# A helical minibinder against a Paenibacillus DUF3969 family protein

The binder covered a largely helical surface of its target, a DUF3969 family protein from Paenibacillus, where two isoleucines and a methionine lay among acidic side chains and a few lysines. All structures and outcomes described here were computed, so they are a model's predictions of binding rather than measurements.

Target sequence: MNLNIELNQSEEIQKFLCILNLGMLDSLMEGVLTFEEAHTYLYRPYIAQLLKQNSANQSIIELFEECCMLEDISDIAPEKLTETFQQKKKETLYVLKSLSTTENSMYWINKFDE

Starting binder, 92 residues: DNKEARKIFKKIARKLLESFEKAKKNGKEDDIKKFLKFVREQLDGVRRILKIRKKREKNDDDDDDDDDIIRIYIKAERYLSAALLLLKLIAN

The predicted pose of the binder on its target:
Amino acid sequence: MNLNIELNQSEEIQKFLCILNLGMLDSLMEGVLTFEEAHTYLYRPYIAQLLKQNSANQSIIELFEECCMLEDISDIAPEKLTETFQQKKKETLYVLKSLSTTENSMYWINKFDE
Amino acid sequence: DNKEARKIFKKIARKLLESFEKAKKNGKEDDIKKFLKFVREQLDGVRRILKIRKKREKNDDDDDDDDDIIRIYIKAERYLSAALLLLKLIAN
């Protein structure tokens, strides 16, 4: 079974990544996902590179670059980790708020392939 | 191998964090600005070294010693970047 998500507008792609990032930050904060899983699923430097290649604004690019450093922050100052997660959630919400609704937006998920 | 380098850079990053918190607690805004500038300059220097080393690697066919040096500077770049992010968090 395959989940297909179709996003062909830069602002919808950025919205999707922001919504996904909110879930990831909560999952890390609650200990439900590990940093290794977060890296595998979302926090790859490749994501920031894709955003740059598609002319995303600088704020979401920097957000995802900085989220790739969350594991290093846990190494240096684990006592600052909760505050850092909360700040990254605020930044993610701010970026998400700034994104326009595209005209004629489509459903992101239409079917699962079987 | 690179376990000692990671330990050294982690200790340096931790000391930078502690020094910055002390400077902020003492209310010396000029010292805070100088400290952030110093950290940014160190990070820029590490990034320049990485660009130079990557260009040499492309021009050289075989160089196993450069892999170890590049890995050390990659770790330095990561820990300095994380430290700068924490300093920005504390400054707010």
């Amino acid at each position: 079974m395959n989940l297909n998500i179709e996003l062909n507008q830069s602002e919808e792609i950025q919205k999707f990544l922001c919504i996904l990032n909110l879930g990831m930050l909560d999952s890390l904060m609650e200990g439900v996902l590990t940093f290794e899983e977060a890296h595998t699923y979302l926090y790859r430097p490749y994501i920031a590179q894709l955003l740059k290649q598609n002319s995303a604004n600088q704020s979401i690019i920097e957000l995802f670059e900085e989220c790739c450093m969350l594991e290093d922050i846990s190494d240096i100052a684990p006592e600052k980790l909760t505050e850092t997660f909360q700040q990254k959630k605020k930044e993610t919400l701010y970026v998400l708020k700034s994104l326009s609704t595209t005209e004629n937006s489509m459903y992101w998920i239409n079917k699962f392939d079987e | 191998d690179n376990k000692e380098a990671r330990k050294i850079f982690k200790k340096i990053a931790r000391k930078l964090l502690e020094s910055f918190e002390k400077a902020k607690k003492n209310g010396k805004e000029d010292d805070i600005k100088k400290f952030l500038k110093f950290v940014r300059e160190q990070l820029d220097g590490v990034r320049r070294i990485l660009k130079i080393r990557k260009k040499r690697e492309k021009n050289d066919d075989d160089d196993d010693d450069d892999d170890d040096i590049i890995r050390i500077y990659i770790k330095a770049e990561r820990y300095l970047s994380a430290a700068l992010l924490l300093l920005k968090l504390i400054a707010n």

The binder's first helix met target Asp75, Ile76, Glu79 and Lys80, while its third ran across the surface from Glu66 to Lys88. Each design was made from, and compared with, the best one so far, called the parent.

## The third helix and its flanks

The first design combined glutamate 21 to phenylalanine, arginine 78 to histidine, tyrosine 79 to arginine and lysine 88 to histidine, and scored far below the parent. Binder Glu21, on the first helix, had paired with target Lys80. On the third, Arg78, Tyr79 and Lys88 had engaged target Asp72, Asp75 and Glu66, respectively. No reliable complex emerged, perhaps because so much polar pairing was disturbed at once.

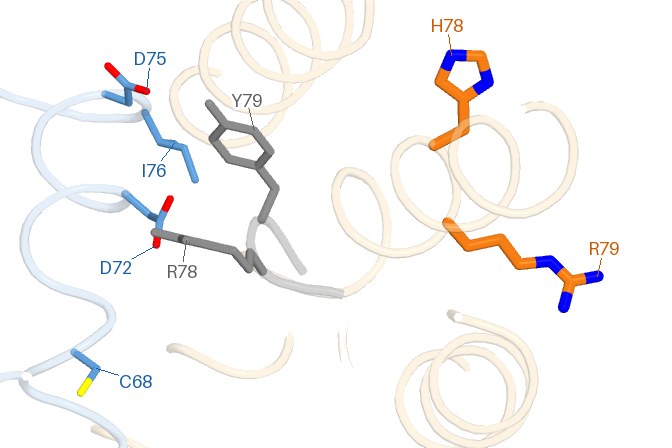
Tyrosine 79 to arginine and arginine 78 to histidine, overlaid on the parent's pose, with old side chains gray, new ones orange and target Cys68, Asp72, Asp75 and Ile76 blue. Dashes in these pictures mark polar contacts in a single prediction; the text goes by what most predictions agree on, which may be fewer bonds.

Alanine 83 to proline was predicted to be very harmful. The alanine had only grazed target Ile76, yet the variant could not be placed with confidence. Proline lacks a backbone amide hydrogen and probably distorted the third helix.

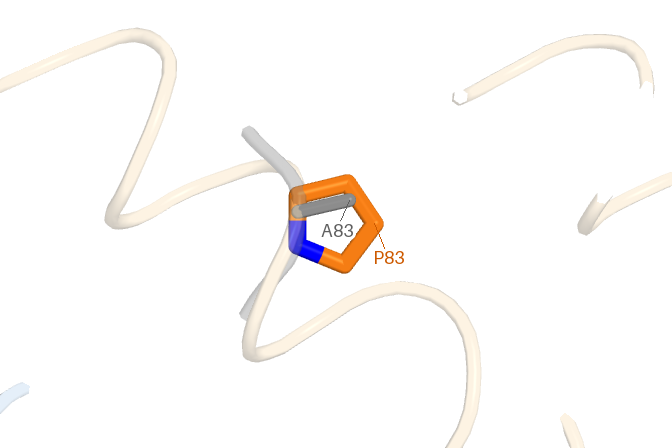
Alanine 83 to proline in the binder.

Alanine 13 to phenylalanine, lysine 88 to arginine, leucine 89 to histidine and isoleucine 90 to methionine together scored about level with the parent, which was retained. On the first helix, Phe13 still rested against target Ile76. On the third, Arg88 did not keep the salt bridge to target Glu66 and Met90 only brushed Lys80, but His89 hydrogen-bonded to target Glu83. Gains and losses may have cancelled.

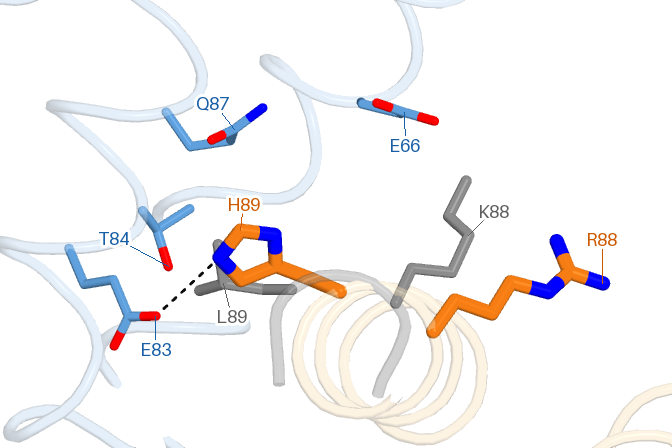
Leucine 89 to histidine and lysine 88 to arginine, with target Glu66, Glu83, Thr84 and Gln87.

Leucine 85 to glutamine was expected to enhance affinity greatly, and this design became the parent. The leucine had lain against target Glu66, Ile73 and Lys88, a mostly charged setting for a hydrocarbon. Glutamine kept the packing with Glu66 and Ile73 while adding hydrogen bonds to the target's Glu66 backbone and Lys88, which probably explained the gain. Binder Lys10 also acquired a salt bridge to target Asp75.

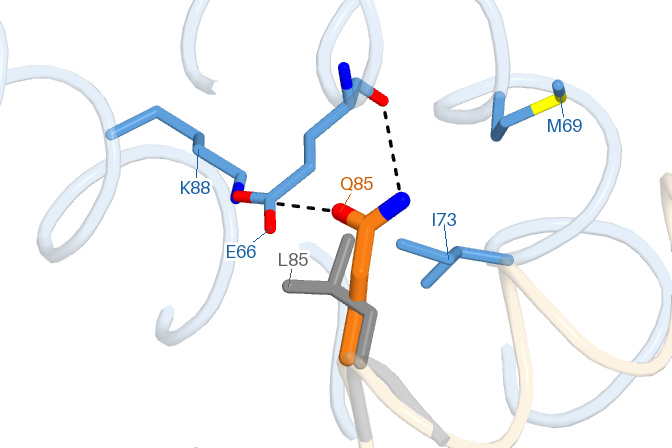
Leucine 85 to glutamine among target Glu66, Met69, Ile73 and Lys88.

A design carrying arginine 6 to methionine, glutamate 77 to alanine, leucine 86 to glutamate and isoleucine 90 to asparagine scored far below this parent. Binder Arg6, on the first helix, had paired with target Asp75, while Leu86 had nestled among target Ile73, Ile76, Ala77 and Lys80. Burying a carboxylate there would plausibly be costly, but without a dependable model of the complex the cause remained open.

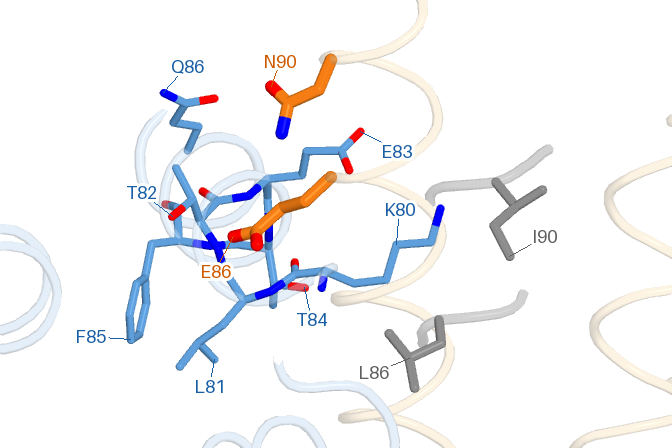
Leucine 86 to glutamate and isoleucine 90 to asparagine, overlaid on the parent's pose beside target residues Lys80 through Gln86.

Arginine 6 to histidine, glutamate 21 to glutamine, leucine 86 to asparagine and leucine 89 to lysine were jointly expected to reduce affinity sharply. The swaps replaced the binder's charged partners for target Asp75 and Lys80, and made two packing leucines polar, including Leu89 beside target Glu83 and Gln87. The binding mode was again uncertain. As before, binder Arg6 and Leu86 changed together, so their roles could not be separated.

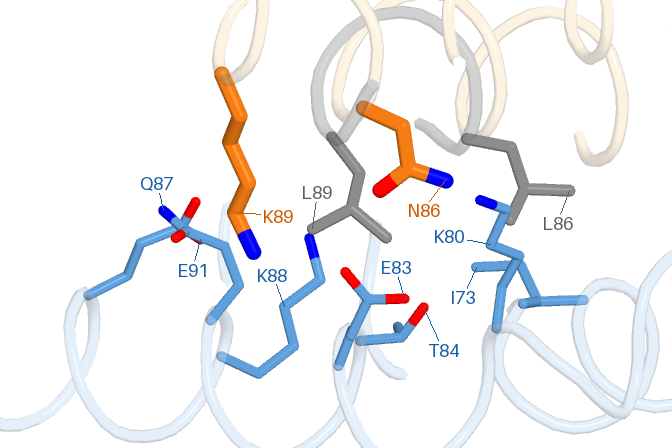
Leucine 86 to asparagine and leucine 89 to lysine, overlaid on the parent's pose near target Ile73, Lys80, Glu83 and Gln87.

Alanine 82 to leucine was predicted to do severe harm. The small alanine had fitted against target Asp72 and Ile73, whereas leucine met Met69 and Asp72. Nearby, binder Arg78 lost its hydrogen bond to the target's Cys68 backbone, and binder Tyr79 its bond to Asp75. Although new contacts appeared elsewhere, the added bulk seemed to spoil a close fit.

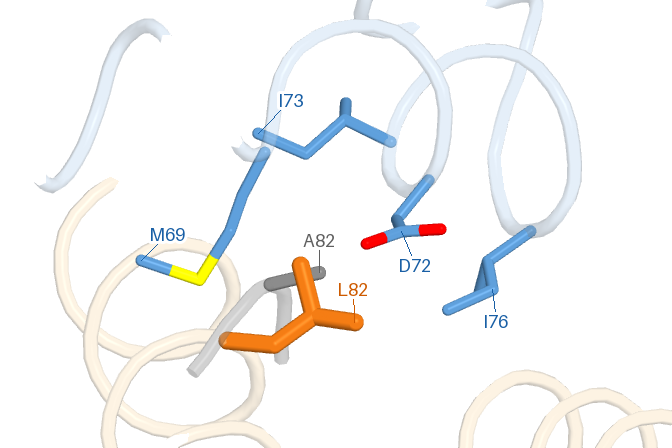
Alanine 82 to leucine, with target Met69, Asp72, Ile73 and Ile76.

## Polar contacts along the first and third helices

Glutamate 21 to leucine was predicted to be harmless but no improvement, and was not kept. The salt bridge to target Lys80 disappeared and leucine found no lasting partner, suggesting that this ion pair contributed little, as is common when water competes for both charges.

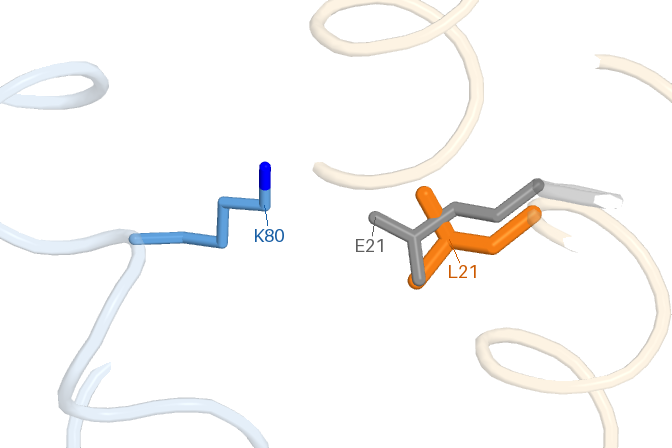
Glutamate 21 to leucine beside target Lys80.

With arginine 14 to methionine, glutamate 21 to lysine, serine 81 to leucine and glutamine 85 to lysine, the next design scored far below the parent. Binder Arg14 had bonded to the target's Ile76 backbone and Glu79, polar interactions that methionine cannot reproduce. The new lysines might also have been repelled by target Lys80 and Lys88, although no trustworthy structure was available to show this.

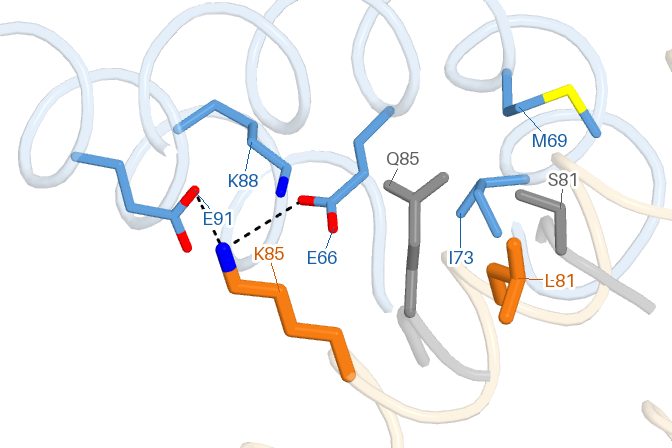
Glutamine 85 to lysine and serine 81 to leucine, with target Glu66, Met69, Ile73 and Lys88.

Lysine 10 to leucine, glutamate 21 to arginine, glutamate 77 to aspartate and glutamine 85 to lysine were together predicted to be very harmful. Binder Lys10 had paired with target Asp75, and Gln85 had linked target Glu66 and Lys88. The variant had no clear placement. The recurrence of lysine at binder position 85 made it a suspect without isolating its effect.

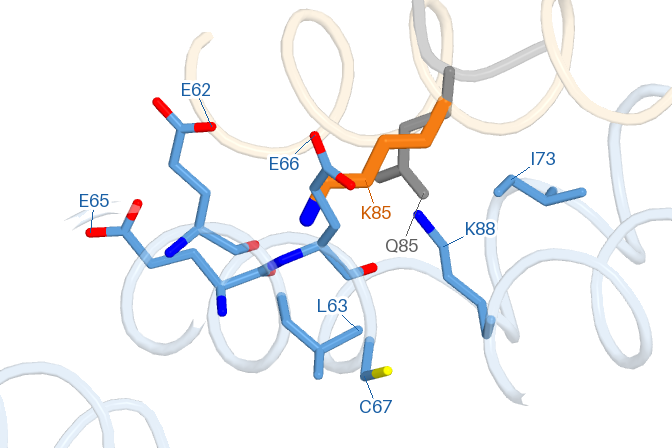
Glutamine 85 to lysine, overlaid on the parent's pose near target Glu65, Glu66, Ile73 and Lys88.

Combining arginine 14 to histidine, glutamate 77 to aspartate, serine 81 to lysine and lysine 88 to isoleucine was expected to reduce affinity greatly. Binder Glu77 and Ser81 had made little or no contact, whereas Arg14 and Lys88 had formed salt bridges with target Glu79 and Glu66. Removing those charges was a plausible cause, though the modelled complex was too uncertain to interpret.

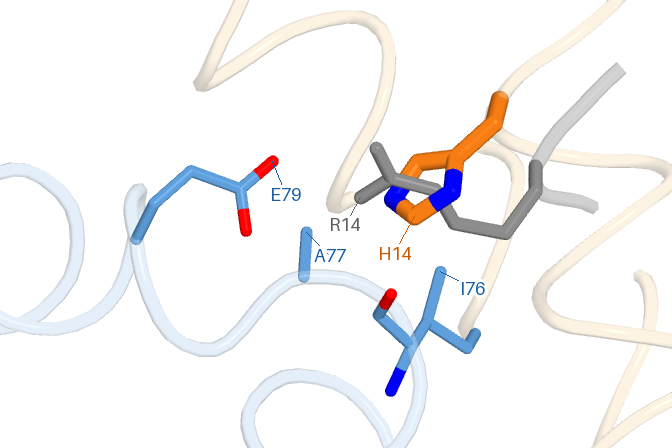
Arginine 14 to histidine, overlaid on the parent's pose beside target Ile76, Ala77 and Glu79.

## Around target Ile76 and the periphery

Alanine 13 to proline scored far below the parent. Proline still lay against target Ile76, but binder Lys10 lost its salt bridge to target Asp75, and binder Arg14 and Gln85 lost their hydrogen bonds to the target's Ile76 backbone and Lys88. This pattern suggested a distortion spreading from the first helix.

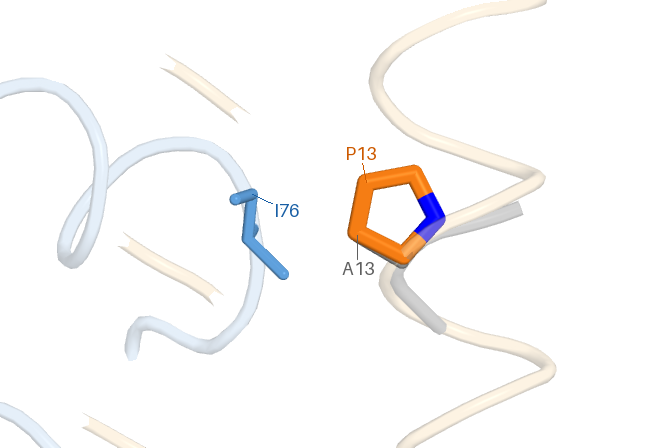
Alanine 13 to proline beside target Ile76.

Isoleucine 8 to glutamate, leucine 36 to phenylalanine, isoleucine 90 to valine and asparagine 92 to glutamine were predicted to be helpful as a set, and all passed into the new parent. Binder positions 8 and 36, on the first and second helices, had no persistent target contact before or after. Val90 eased away from target Lys80, the terminal Gln92 brushed Gln87, and binder Leu89 regained packing against target Thr84. These small changes did not clearly explain the gain.

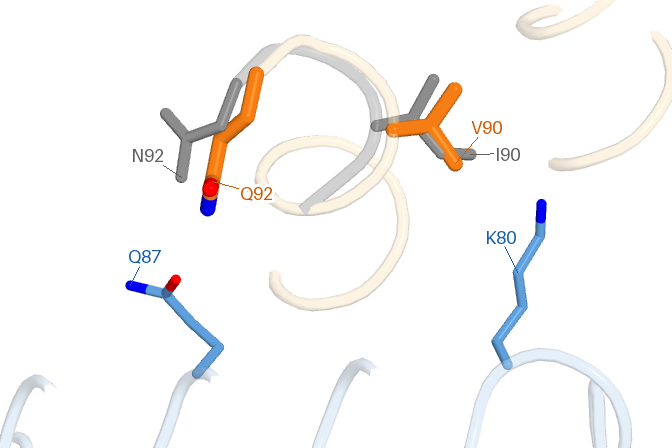
Isoleucine 90 to valine and asparagine 92 to glutamine, with target Lys80 and Gln87.

Arginine 14 to asparagine was expected to reduce affinity substantially. Arginine had lain along target Ile76, hydrogen-bonded to its backbone and paired with Glu79, whereas asparagine scarcely reached Ile76. This single swap suggested that the position needed both length and positive charge.

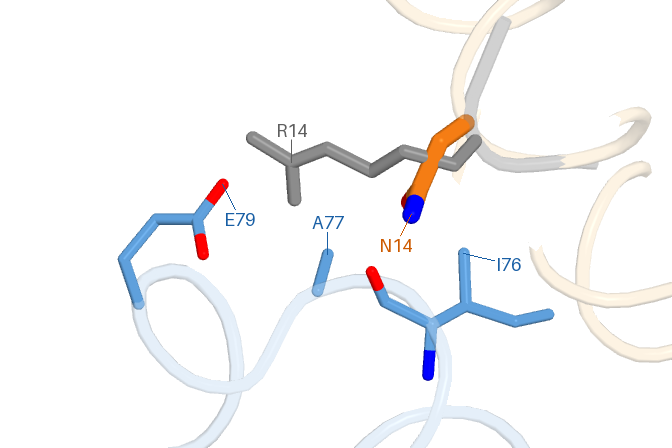
Arginine 14 to asparagine, with target Ile76, Ala77 and Glu79.

Arginine 6 to glutamate, lysine 28 to aspartate, tyrosine 79 to isoleucine and alanine 82 to threonine left predicted affinity about unchanged and were not adopted. Binder position 6 lost its salt bridge to target Asp75 and brought a like charge near Asp72, while Asp28, in a loop, stayed out of contact. Binder Ile79 packed against target Asp72 in place of tyrosine's contacts with Asp75 and Ile76. Possibly in compensation, binder Thr82 reached target Ile76 and binder Lys10 paired with Asp72.

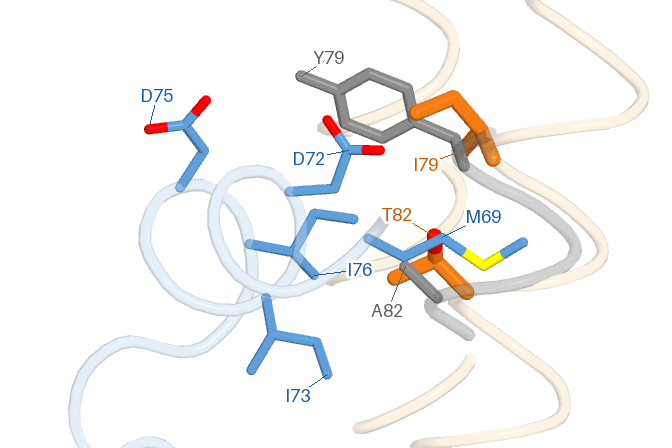
Alanine 82 to threonine and tyrosine 79 to isoleucine, with target Asp72, Ile73, Asp75 and Ile76.

Alanine 82 to threonine alone scored far below the parent. Threonine again added contact with target Ile76, but hydrogen bonds from binder Tyr79 to target Asp75 and from binder Gln85 to target Lys88 were lost. As with leucine, extra bulk seemed to unsettle neighbouring residues. Its tolerance in the preceding design presumably depended on the accompanying swaps, perhaps the replacement of Tyr79.

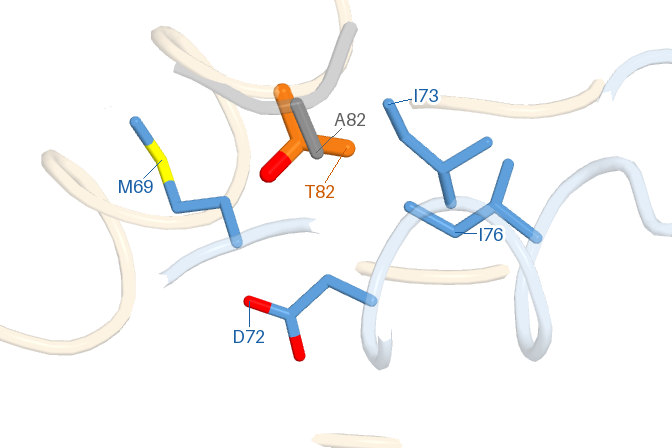
Alanine 82 to threonine, with target Met69, Asp72, Ile73 and Ile76.

## The interface as a whole

The best design scored far above the starting binder. It carried leucine 85 to glutamine together with isoleucine 8 to glutamate, leucine 36 to phenylalanine, isoleucine 90 to valine and asparagine 92 to glutamine.

Final sequence: DNKEARKEFKKIARKLLESFEKAKKNGKEDDIKKFFKFVREQLDGVRRILKIRKKREKNDDDDDDDDDIIRIYIKAERYLSAALQLLKLVAQ

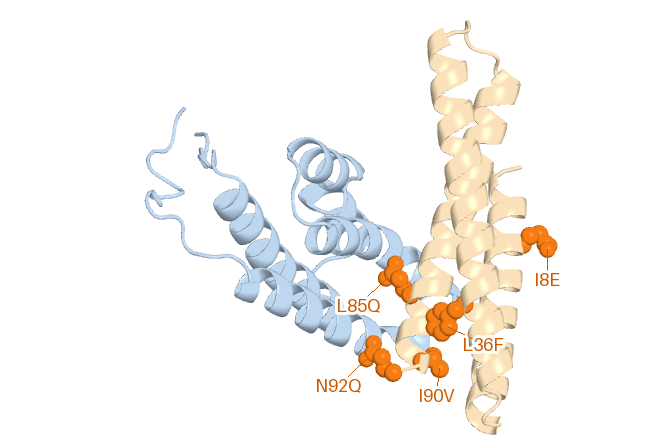
The final complex, with the target pale blue, the binder pale orange and side chains that differ from the start as orange spheres.

The predictions favored a binder that covered target Ile73 and Ile76 while satisfying the polar groups around them. The clearest preferences were for glutamine at binder position 85, hydrogen-bonding between target Glu66 and Lys88; a long, positive arginine at 14, reaching target Ile76 and Glu79; and a small alanine at 82, at least alongside binder Tyr79. Combined swaps gave weaker support for a hydrophobic residue at binder position 86 and for positive side chains, such as Lys10 and Arg78, facing target Asp75 and Asp72. The salt bridge from binder Glu21 appeared dispensable. The changes to avoid, according to the predictions, were added bulk at 82 on its own, a short neutral residue at 14, and proline within either contacting helix.